# Fitting an antibody to the charged and aromatic face of a PIN domain

A binding site that mixes charged and greasy side chains poses a problem: burying the greasy ones sheds water favorably, but the charges need either water or suitable partners. Here the target was a PIN domain-containing protein from the Patescibacteria group, and the binder was an antibody Fv facing its largely helical surface. All structures and binding effects described here were computed, and nothing was measured.

Target sequence: MMKLYLDNSFLNRPFDNPNVVQNRLEAEILFLILRLVRERKVILVNSAMIEYENSLNPFPERKAFIKEFLKNSKIYQNVDEEIYFEAKRIVKKFKIKPIDALHLATAIKAKVDYFITCDYNLVRKFKGKLKVITPLNFLREYEKYKN

Starting antibody, numbered sequentially along each chain: VH: EVKLEESGGGLVQPGGSMKLSCAASGFTFSSYEMDWVRQSPEKGLEWVAEIDSKKYNYAIHYAESVKGRFTVSRDDSKSSVYLQMNSLRAEDTGIYYCSGARGRYWGQGTLVTVSA VL: QVVLTQSPGIMSASPGEKVTITCSASSSVFLMYWFQQKPGTSPKLWIYSTNKLMSGVPARFRGSGSGTSYSLTISRMEAEDAATYYCQQNLDLETTFGGGTKLEIK

Here is the predicted structure of the unmutated complex.
């Protein structure tokens, strides 16, 4: 069963400016993924990095929504020293920001099938084996997988 | 029991070259990233270069201040790491340490003095 | 690159005093590392991953902090604790160290 890691840029999407059509589309995909998780068609992966970044979220409504969303996860990945030093390698190899590299290293350790992000710079910069894609590209891949 | 020993330091003129060596024992050298770190009164501790293990294709990275002038290398069969320093400048003066196992092992350091 | 600013640069403490050394980062870091160095010796890793003591480090030492603000605390100063302490971040593109805090015994 497919394992999905959704970063905080994606988890926050329902609260972003709705006048941007892409934000609305990406929020719809987030709720589709939630339905797929509840129908046991995909597995949601939570992590210490997702929770850490959410703990810094200054908006109580967003923080609470994300906490409730993450209760649907069946897998939790903690961050250990090995993940930390893998993140260091990602920072140096791809010039990716440290917090994003920590998310990527954590997702790699958890052996997720897709890392889904609304950060298009992250999608462009990361060239490792882990599949880092946008929500729209995930929807396209999932429709292929069903067939 | 773990030992890192640097050698090759000394006095050199600006523009000159020098090669440092670091011999390791007491741990599985080939499994670890190795670093060069230098220390001076003016800049304190300054990371210089790293070279990763074979598992990570011996990936190499340099501090911007030394890029293009310094070359790090390793020989796993000799449990040794090296630093070739070219086009040396006065600001390169300092004690050069090799370090491994994520800062857990350090050598005693070797002094490099760049002076006319 | 991330600049680490340590405070104070030099301090003295009497035996039994509580000591706090701070390290401020120019941008948010995830973990902080601390090294102890005595004159004529190389640095020794003292505290890793912000709050974990290396083997052999006395329990009177404590590391703490998050984001841009980190500290090393000695609950009760002892003569053997006199040394220079350096903080380090090692996640960003270039590893950087603080300028050091020289801790002396009164």

At the start, the heavy chain mostly met the target's charged residues, from Glu81 to Lys92. The light chain covered a more hydrophobic patch that included target Met49, Tyr52, Tyr84 and Leu102. Each candidate carried one mutation and was compared with the running best, initially this starting design.

## The charged rim

With glutamate in place of light-chain Leu93, predicted binding was essentially unchanged. The leucine in CDR-L3 had rested against target Val91 and Lys95. Glutamate gave up Val91 but stayed against Lys95 and formed a salt bridge with it. Charge pairing may only have repaid the lost hydrophobic contact and the cost of shedding water.

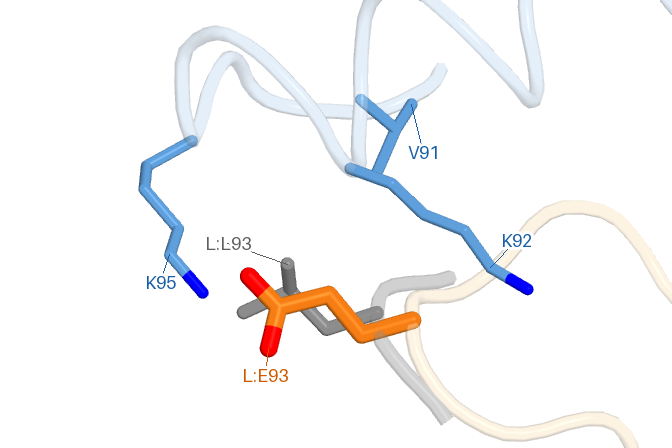
Glutamate in place of light-chain Leu93 near target Val91, Lys92 and Lys95, with the old side chain gray, the new one orange and the target's residues blue. These views use one predicted model apiece and draw its polar contacts as dashes; the description keeps to bonds found in a majority of the models.

Histidine in place of heavy-chain Tyr56 ranked about level with the running best. This CDR-H2 tyrosine had hydrogen-bonded to target Glu86 while lying against Arg89. Histidine kept the Arg89 contact and hydrogen-bonded to that arginine instead, apparently an even trade.

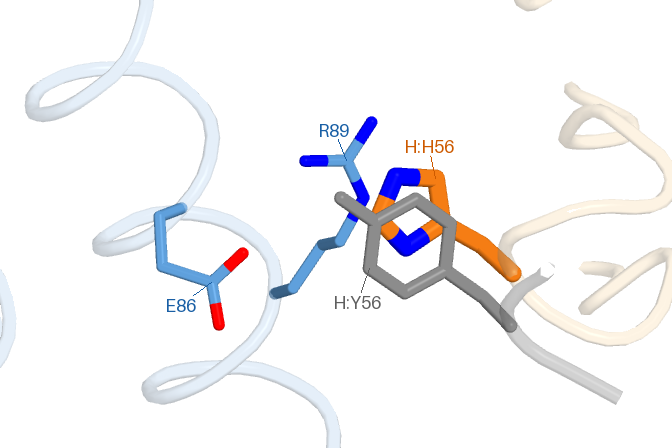
Histidine in place of heavy-chain Tyr56, with target Glu86 and Arg89.

Phenylalanine in place of heavy-chain Tyr56 also left predicted binding much as it was. Removing the hydroxyl removed the hydrogen bond to target Glu86, while the ring stayed against Arg89. That bond therefore seemed dispensable, perhaps because water could serve the glutamate equally well.

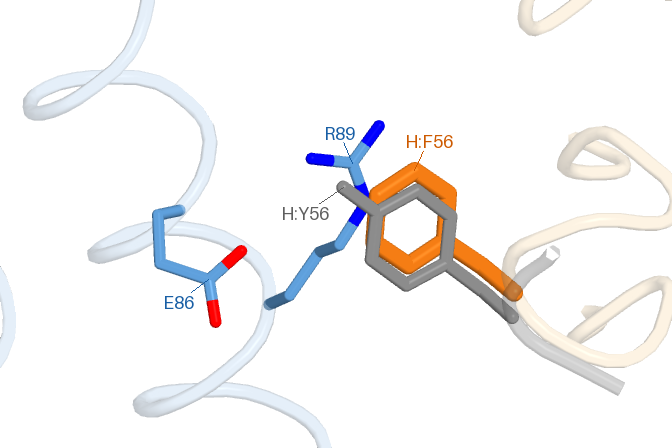
Phenylalanine in place of heavy-chain Tyr56, with target Glu86 and Arg89.

Methionine in place of heavy-chain Arg102 was neither a better nor a poorer predicted binder. The CDR-H3 arginine had formed salt bridges with target Glu81 and Glu82 and touched Phe85, but it also sat near the like-charged Arg89. Methionine lost the bridges and lay against target Tyr84 and Phe85. Less repulsion and more hydrophobic contact could have offset the loss.

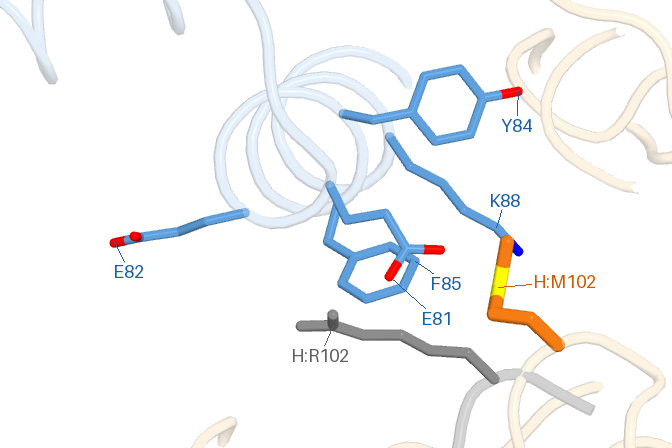
Methionine in place of heavy-chain Arg102, with target Glu81, Glu82, Tyr84 and Phe85.

Tyrosine in place of heavy-chain Arg102 made no clear difference to predicted binding. It too gave up the salt bridges and kept the contact with target Phe85, while hydrogen-bonding to Arg89. Turning an unfriendly neighbor into a partner plausibly balanced what was lost.

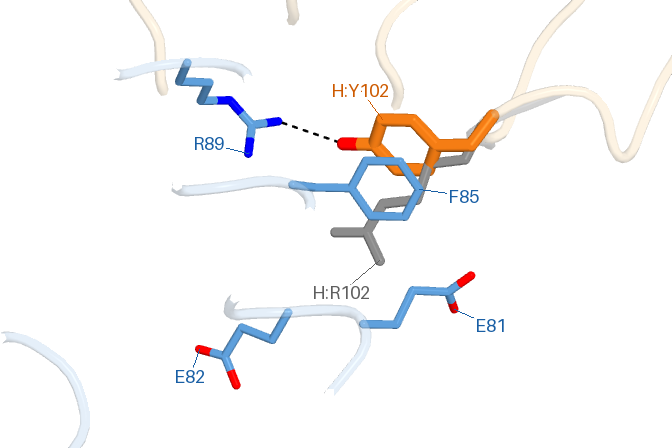
Tyrosine in place of heavy-chain Arg102, with target Glu81, Glu82, Phe85 and Arg89.

For glutamine in place of heavy-chain Asp52, predicted binding held steady. The CDR-H2 aspartate had formed a salt bridge with target Arg89, which the neutral glutamine only grazed. Heavy-chain Tyr56 gained a hydrogen bond to that arginine and may have compensated. The starting design remained the running best.

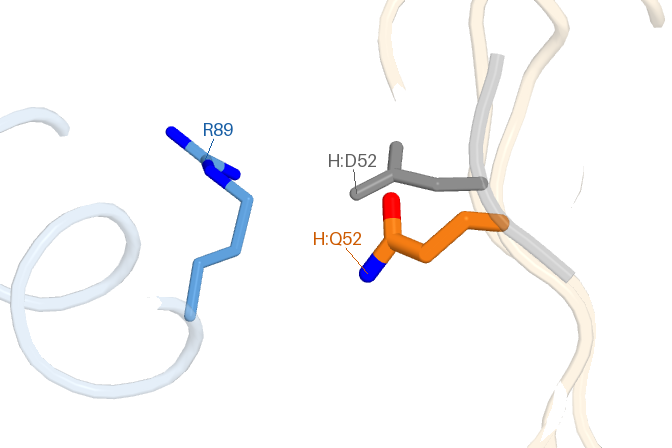
Glutamine in place of heavy-chain Asp52, with target Arg89.

## The hydrophobic patch and the helix beside it

Leucine in place of light-chain Phe30 was predicted to impair binding severely. The CDR-L1 phenylalanine had reached target Met49, Tyr52, Tyr84 and Leu102. Leucine held on to all but Tyr84, and light-chain Asn90 also stopped resting against that tyrosine. Hydrophobicity alone seemed insufficient, with a broad, flat ring probably filling the space better than a branched chain.

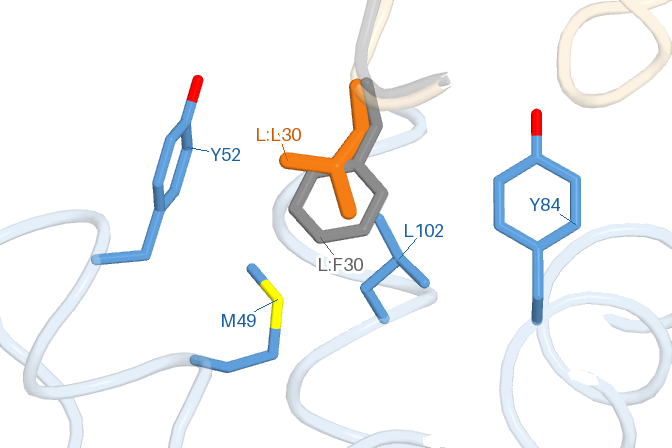
Leucine in place of light-chain Phe30, with target Met49, Tyr52, Tyr84 and Leu102.

Leucine in place of heavy-chain Arg102 left predicted binding about the same. It exchanged the arginine's salt bridges for contact with target Tyr84 and Lys88, and still touched Phe85. Elsewhere, the light-chain framework gained contacts with target Tyr52, while heavy-chain Glu50 lost its bridge to Lys88. Light-chain Phe30 also lost touch with target Tyr84, a warning against explaining an outcome by that contact alone.

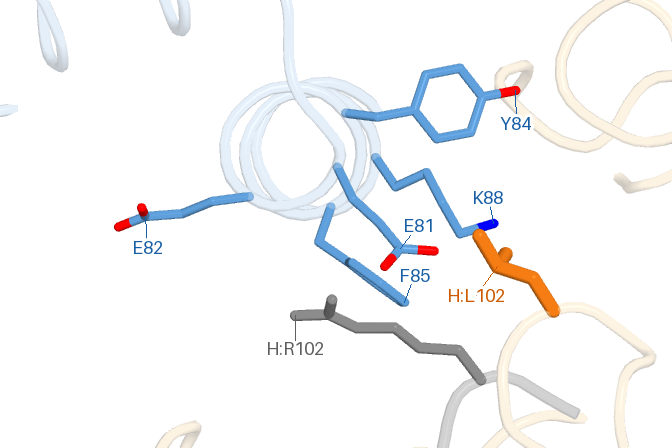
Leucine in place of heavy-chain Arg102, with target Glu81, Glu82, Tyr84, Phe85 and Lys88.

Lysine in place of heavy-chain Asp52 ranked far worse. The modelling could not place this candidate reliably on the target, so its contacts were unknown. A likely cause was the positive charge introduced where aspartate had paired with target Arg89. Since glutamine had been tolerated, repulsion explained the result better than the missing salt bridge did.

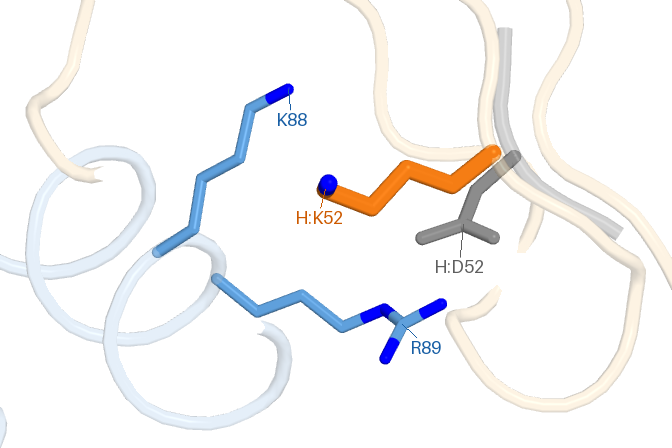
Lysine in place of heavy-chain Asp52, laid onto the earlier design's pose beside target Lys88 and Arg89.

Tyrosine in place of light-chain Leu31 was predicted to improve binding. The CDR-L1 leucine had touched only target Tyr84. Tyrosine kept that contact and reached the backbone of target Val79 with a hydrogen bond, while light-chain Asn90 gained a backbone hydrogen bond to Lys88. A rigid ring with a polar tip seemed well suited to spanning aromatic surface and loop backbone. This candidate became the running best.

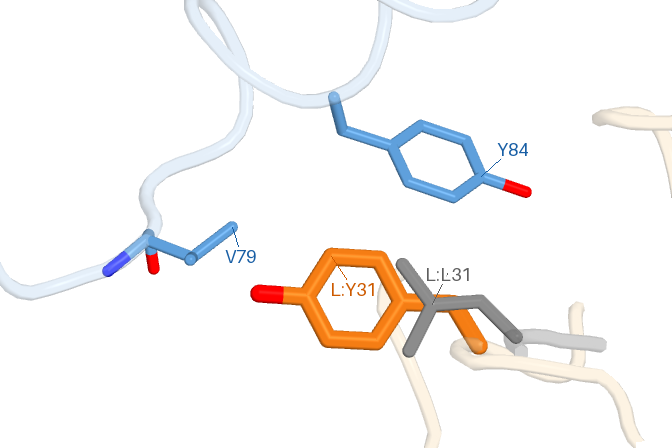
Tyrosine in place of light-chain Leu31, with target Val79 and Tyr84.

On that background, tyrosine in place of light-chain Phe30 was a better predicted binder. Both rings touched target Met49, Tyr52, Val79, Tyr84 and Leu102, so the direct contacts did not explain the gain. Nearby in the light-chain framework, Ser66 came against target Tyr52 and Tyr70 hydrogen-bonded to it. Better seating was possible, although similar contacts had appeared without benefit with leucine at heavy-chain position 102. The running best now carried both light-chain Tyr30 and Tyr31.

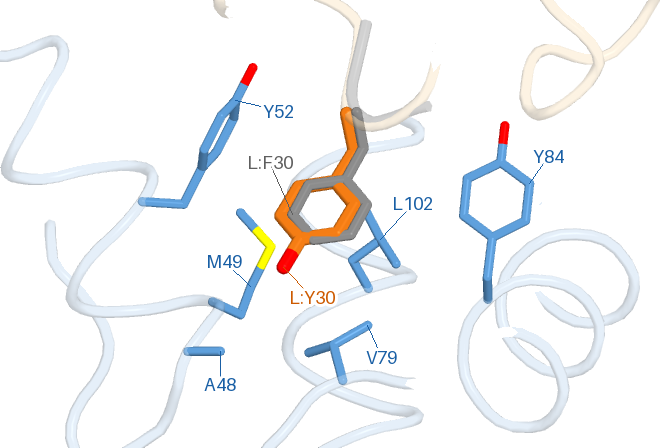
Tyrosine in place of light-chain Phe30, with target Met49, Tyr52, Val79, Tyr84 and Leu102.

## The CDR3 loops

Tyrosine in place of light-chain Leu93 did not appreciably shift predicted binding. In the running best, the leucine lay against target Lys92 and Lys95. Tyrosine kept the Lys92 contact and added a backbone hydrogen bond there, but left Lys95. As with glutamate, this position seemed able to swap partners at little cost.

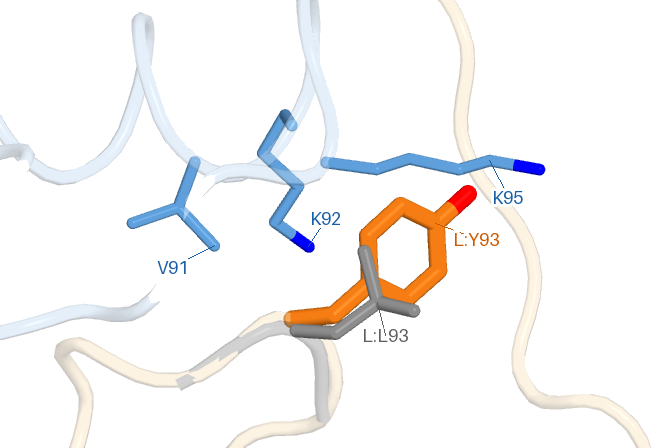
Tyrosine in place of light-chain Leu93, with target Val91, Lys92 and Lys95.

Tyrosine in place of heavy-chain Arg102, tried on the updated running best, again left predicted binding unchanged. By now the arginine made no salt bridges, though it still touched target Phe85 and sat near Arg89. Tyrosine kept Phe85 and hydrogen-bonded to Arg89, while target Lys88 traded light-chain Thr95 for heavy-chain Glu33 as a partner. The contacts did not show why relieving the like-charge pairing brought no gain.

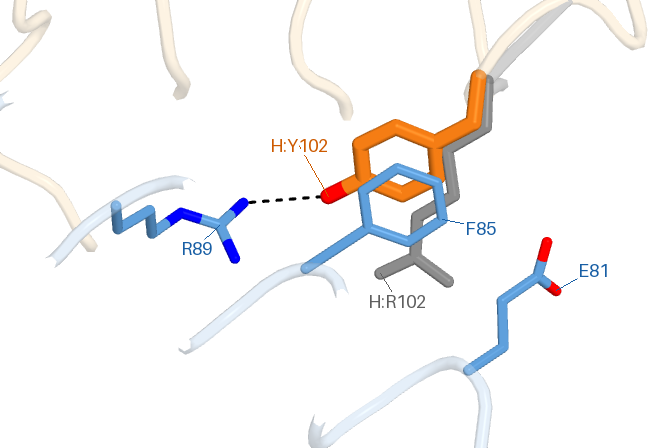
Tyrosine in place of heavy-chain Arg102, with target Glu81, Phe85 and Arg89.

With arginine in place of light-chain Asn90, predicted binding was reduced. The CDR-L3 asparagine had nestled against target Tyr84 and Phe85, with a hydrogen bond to Tyr84 and a backbone one to Lys88. Arginine kept Phe85 and made backbone hydrogen bonds to Tyr84 and Lys88, but lost the snug contact with Tyr84. Light-chain Val29, Ser66 and Tyr70 also let go of target Tyr52, though Ser28 picked it up. The long, charged side chain may have disturbed how the light chain sat.

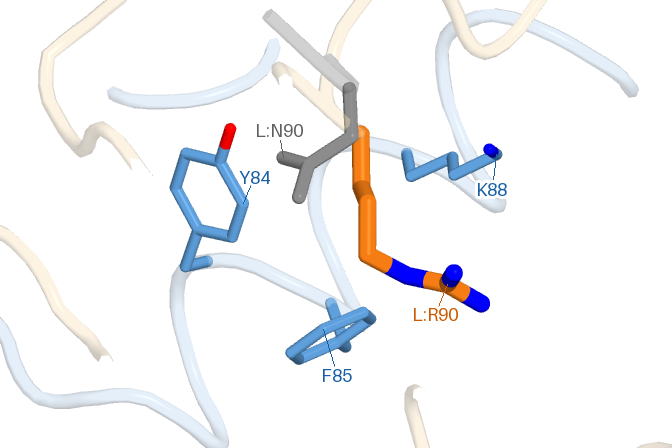
Arginine in place of light-chain Asn90, with target Tyr84, Phe85 and Lys88.

## CDR-L1

Isoleucine in place of light-chain Tyr30 was a much poorer predicted binder. It retained target Tyr52 and Leu102 but no longer reached Met49, Val79 or Tyr84. Light-chain Val29 and Ser66 lost their contacts with target Tyr52 as well. Like leucine, this branched side chain seemed unable to stand in for an aromatic ring.

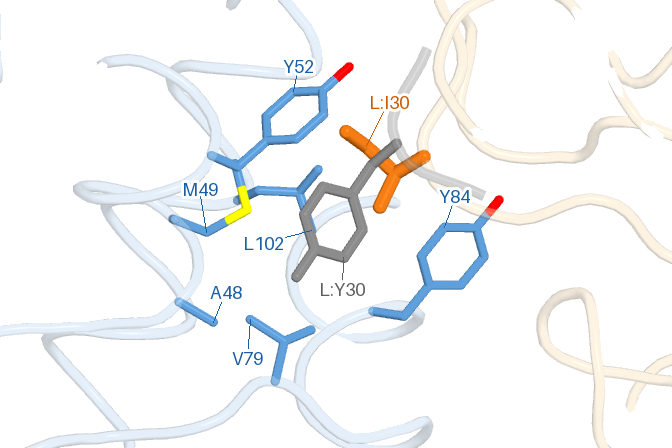
Isoleucine in place of light-chain Tyr30, with target Met49, Tyr52, Val79, Tyr84 and Leu102.

Leucine in place of light-chain Tyr31 was predicted to diminish binding. This reversion preserved the contact with target Tyr84 but removed the hydrogen bond to the Val79 backbone. Light-chain Tyr33 also lost its contacts with target Glu81 and Phe85. Tyrosine was thus favored at position 31 with either aromatic neighbor at 30, though its ring and hydroxyl were never tested separately.

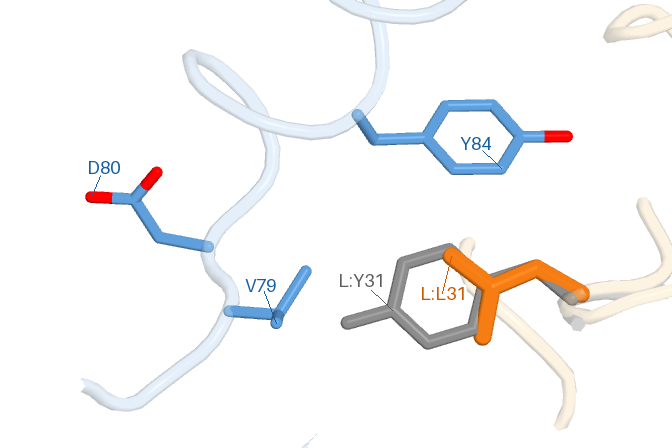
Leucine in place of light-chain Tyr31, with target Val79, Asp80 and Tyr84.

Serine in place of light-chain Tyr30 ranked worse. Of the ring's partners, the small side chain reached only target Tyr52. Light-chain Tyr31 picked up target Leu102 but lost its hydrogen bond to Val79, suggesting that the ring at 30 had helped position it. The contacts did not explain why serine cost less than isoleucine.

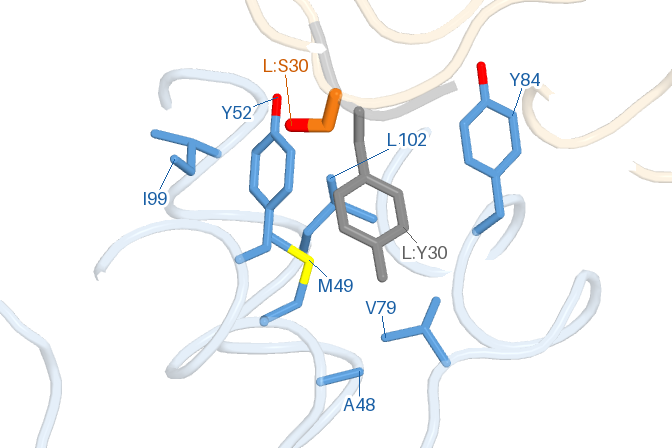
Serine in place of light-chain Tyr30, with target Met49, Tyr52, Val79, Tyr84 and Leu102.

## What the predictions favored on this target

The best design overall carried tyrosine in place of light-chain Phe30 and tyrosine in place of light-chain Leu31. It ranked far better than the start, and its interface was predicted with confidence.

Final antibody: VH: EVKLEESGGGLVQPGGSMKLSCAASGFTFSSYEMDWVRQSPEKGLEWVAEIDSKKYNYAIHYAESVKGRFTVSRDDSKSSVYLQMNSLRAEDTGIYYCSGARGRYWGQGTLVTVSA VL: QVVLTQSPGIMSASPGEKVTITCSASSSVYYMYWFQQKPGTSPKLWIYSTNKLMSGVPARFRGSGSGTSYSLTISRMEAEDAATYYCQQNLDLETTFGGGTKLEIK

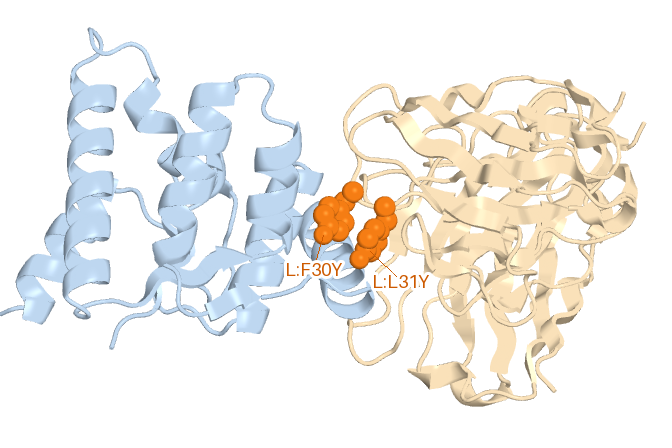
The final complex, with the target pale blue, the binder pale orange and the side chains that differ from the start shown as orange spheres.

The predictions placed the most weight on CDR-L1. At light-chain position 30 they favored an aromatic ring, preferably tyrosine, spread across target Met49, Tyr52, Val79, Tyr84 and Leu102. At position 31 they favored a tyrosine that lay against target Tyr84 and hydrogen-bonded to the Val79 backbone. In CDR-L3, the compact, neutral Asn90 was preferred to arginine. Light-chain Leu91 also covered much of the patch, but it was never varied.

The charged rim was more permissive. Heavy-chain position 56 accepted each ring tried, heavy-chain 102 accepted charged, aliphatic or aromatic side chains, and light-chain 93 accepted glutamate or tyrosine, all without predicted gain. Heavy-chain 52 could be acidic or neutral. The predictions argued against a positive charge there beside target Arg89, against arginine at light-chain 90, against returning to leucine at light-chain 31, and against branched or small side chains at light-chain 30.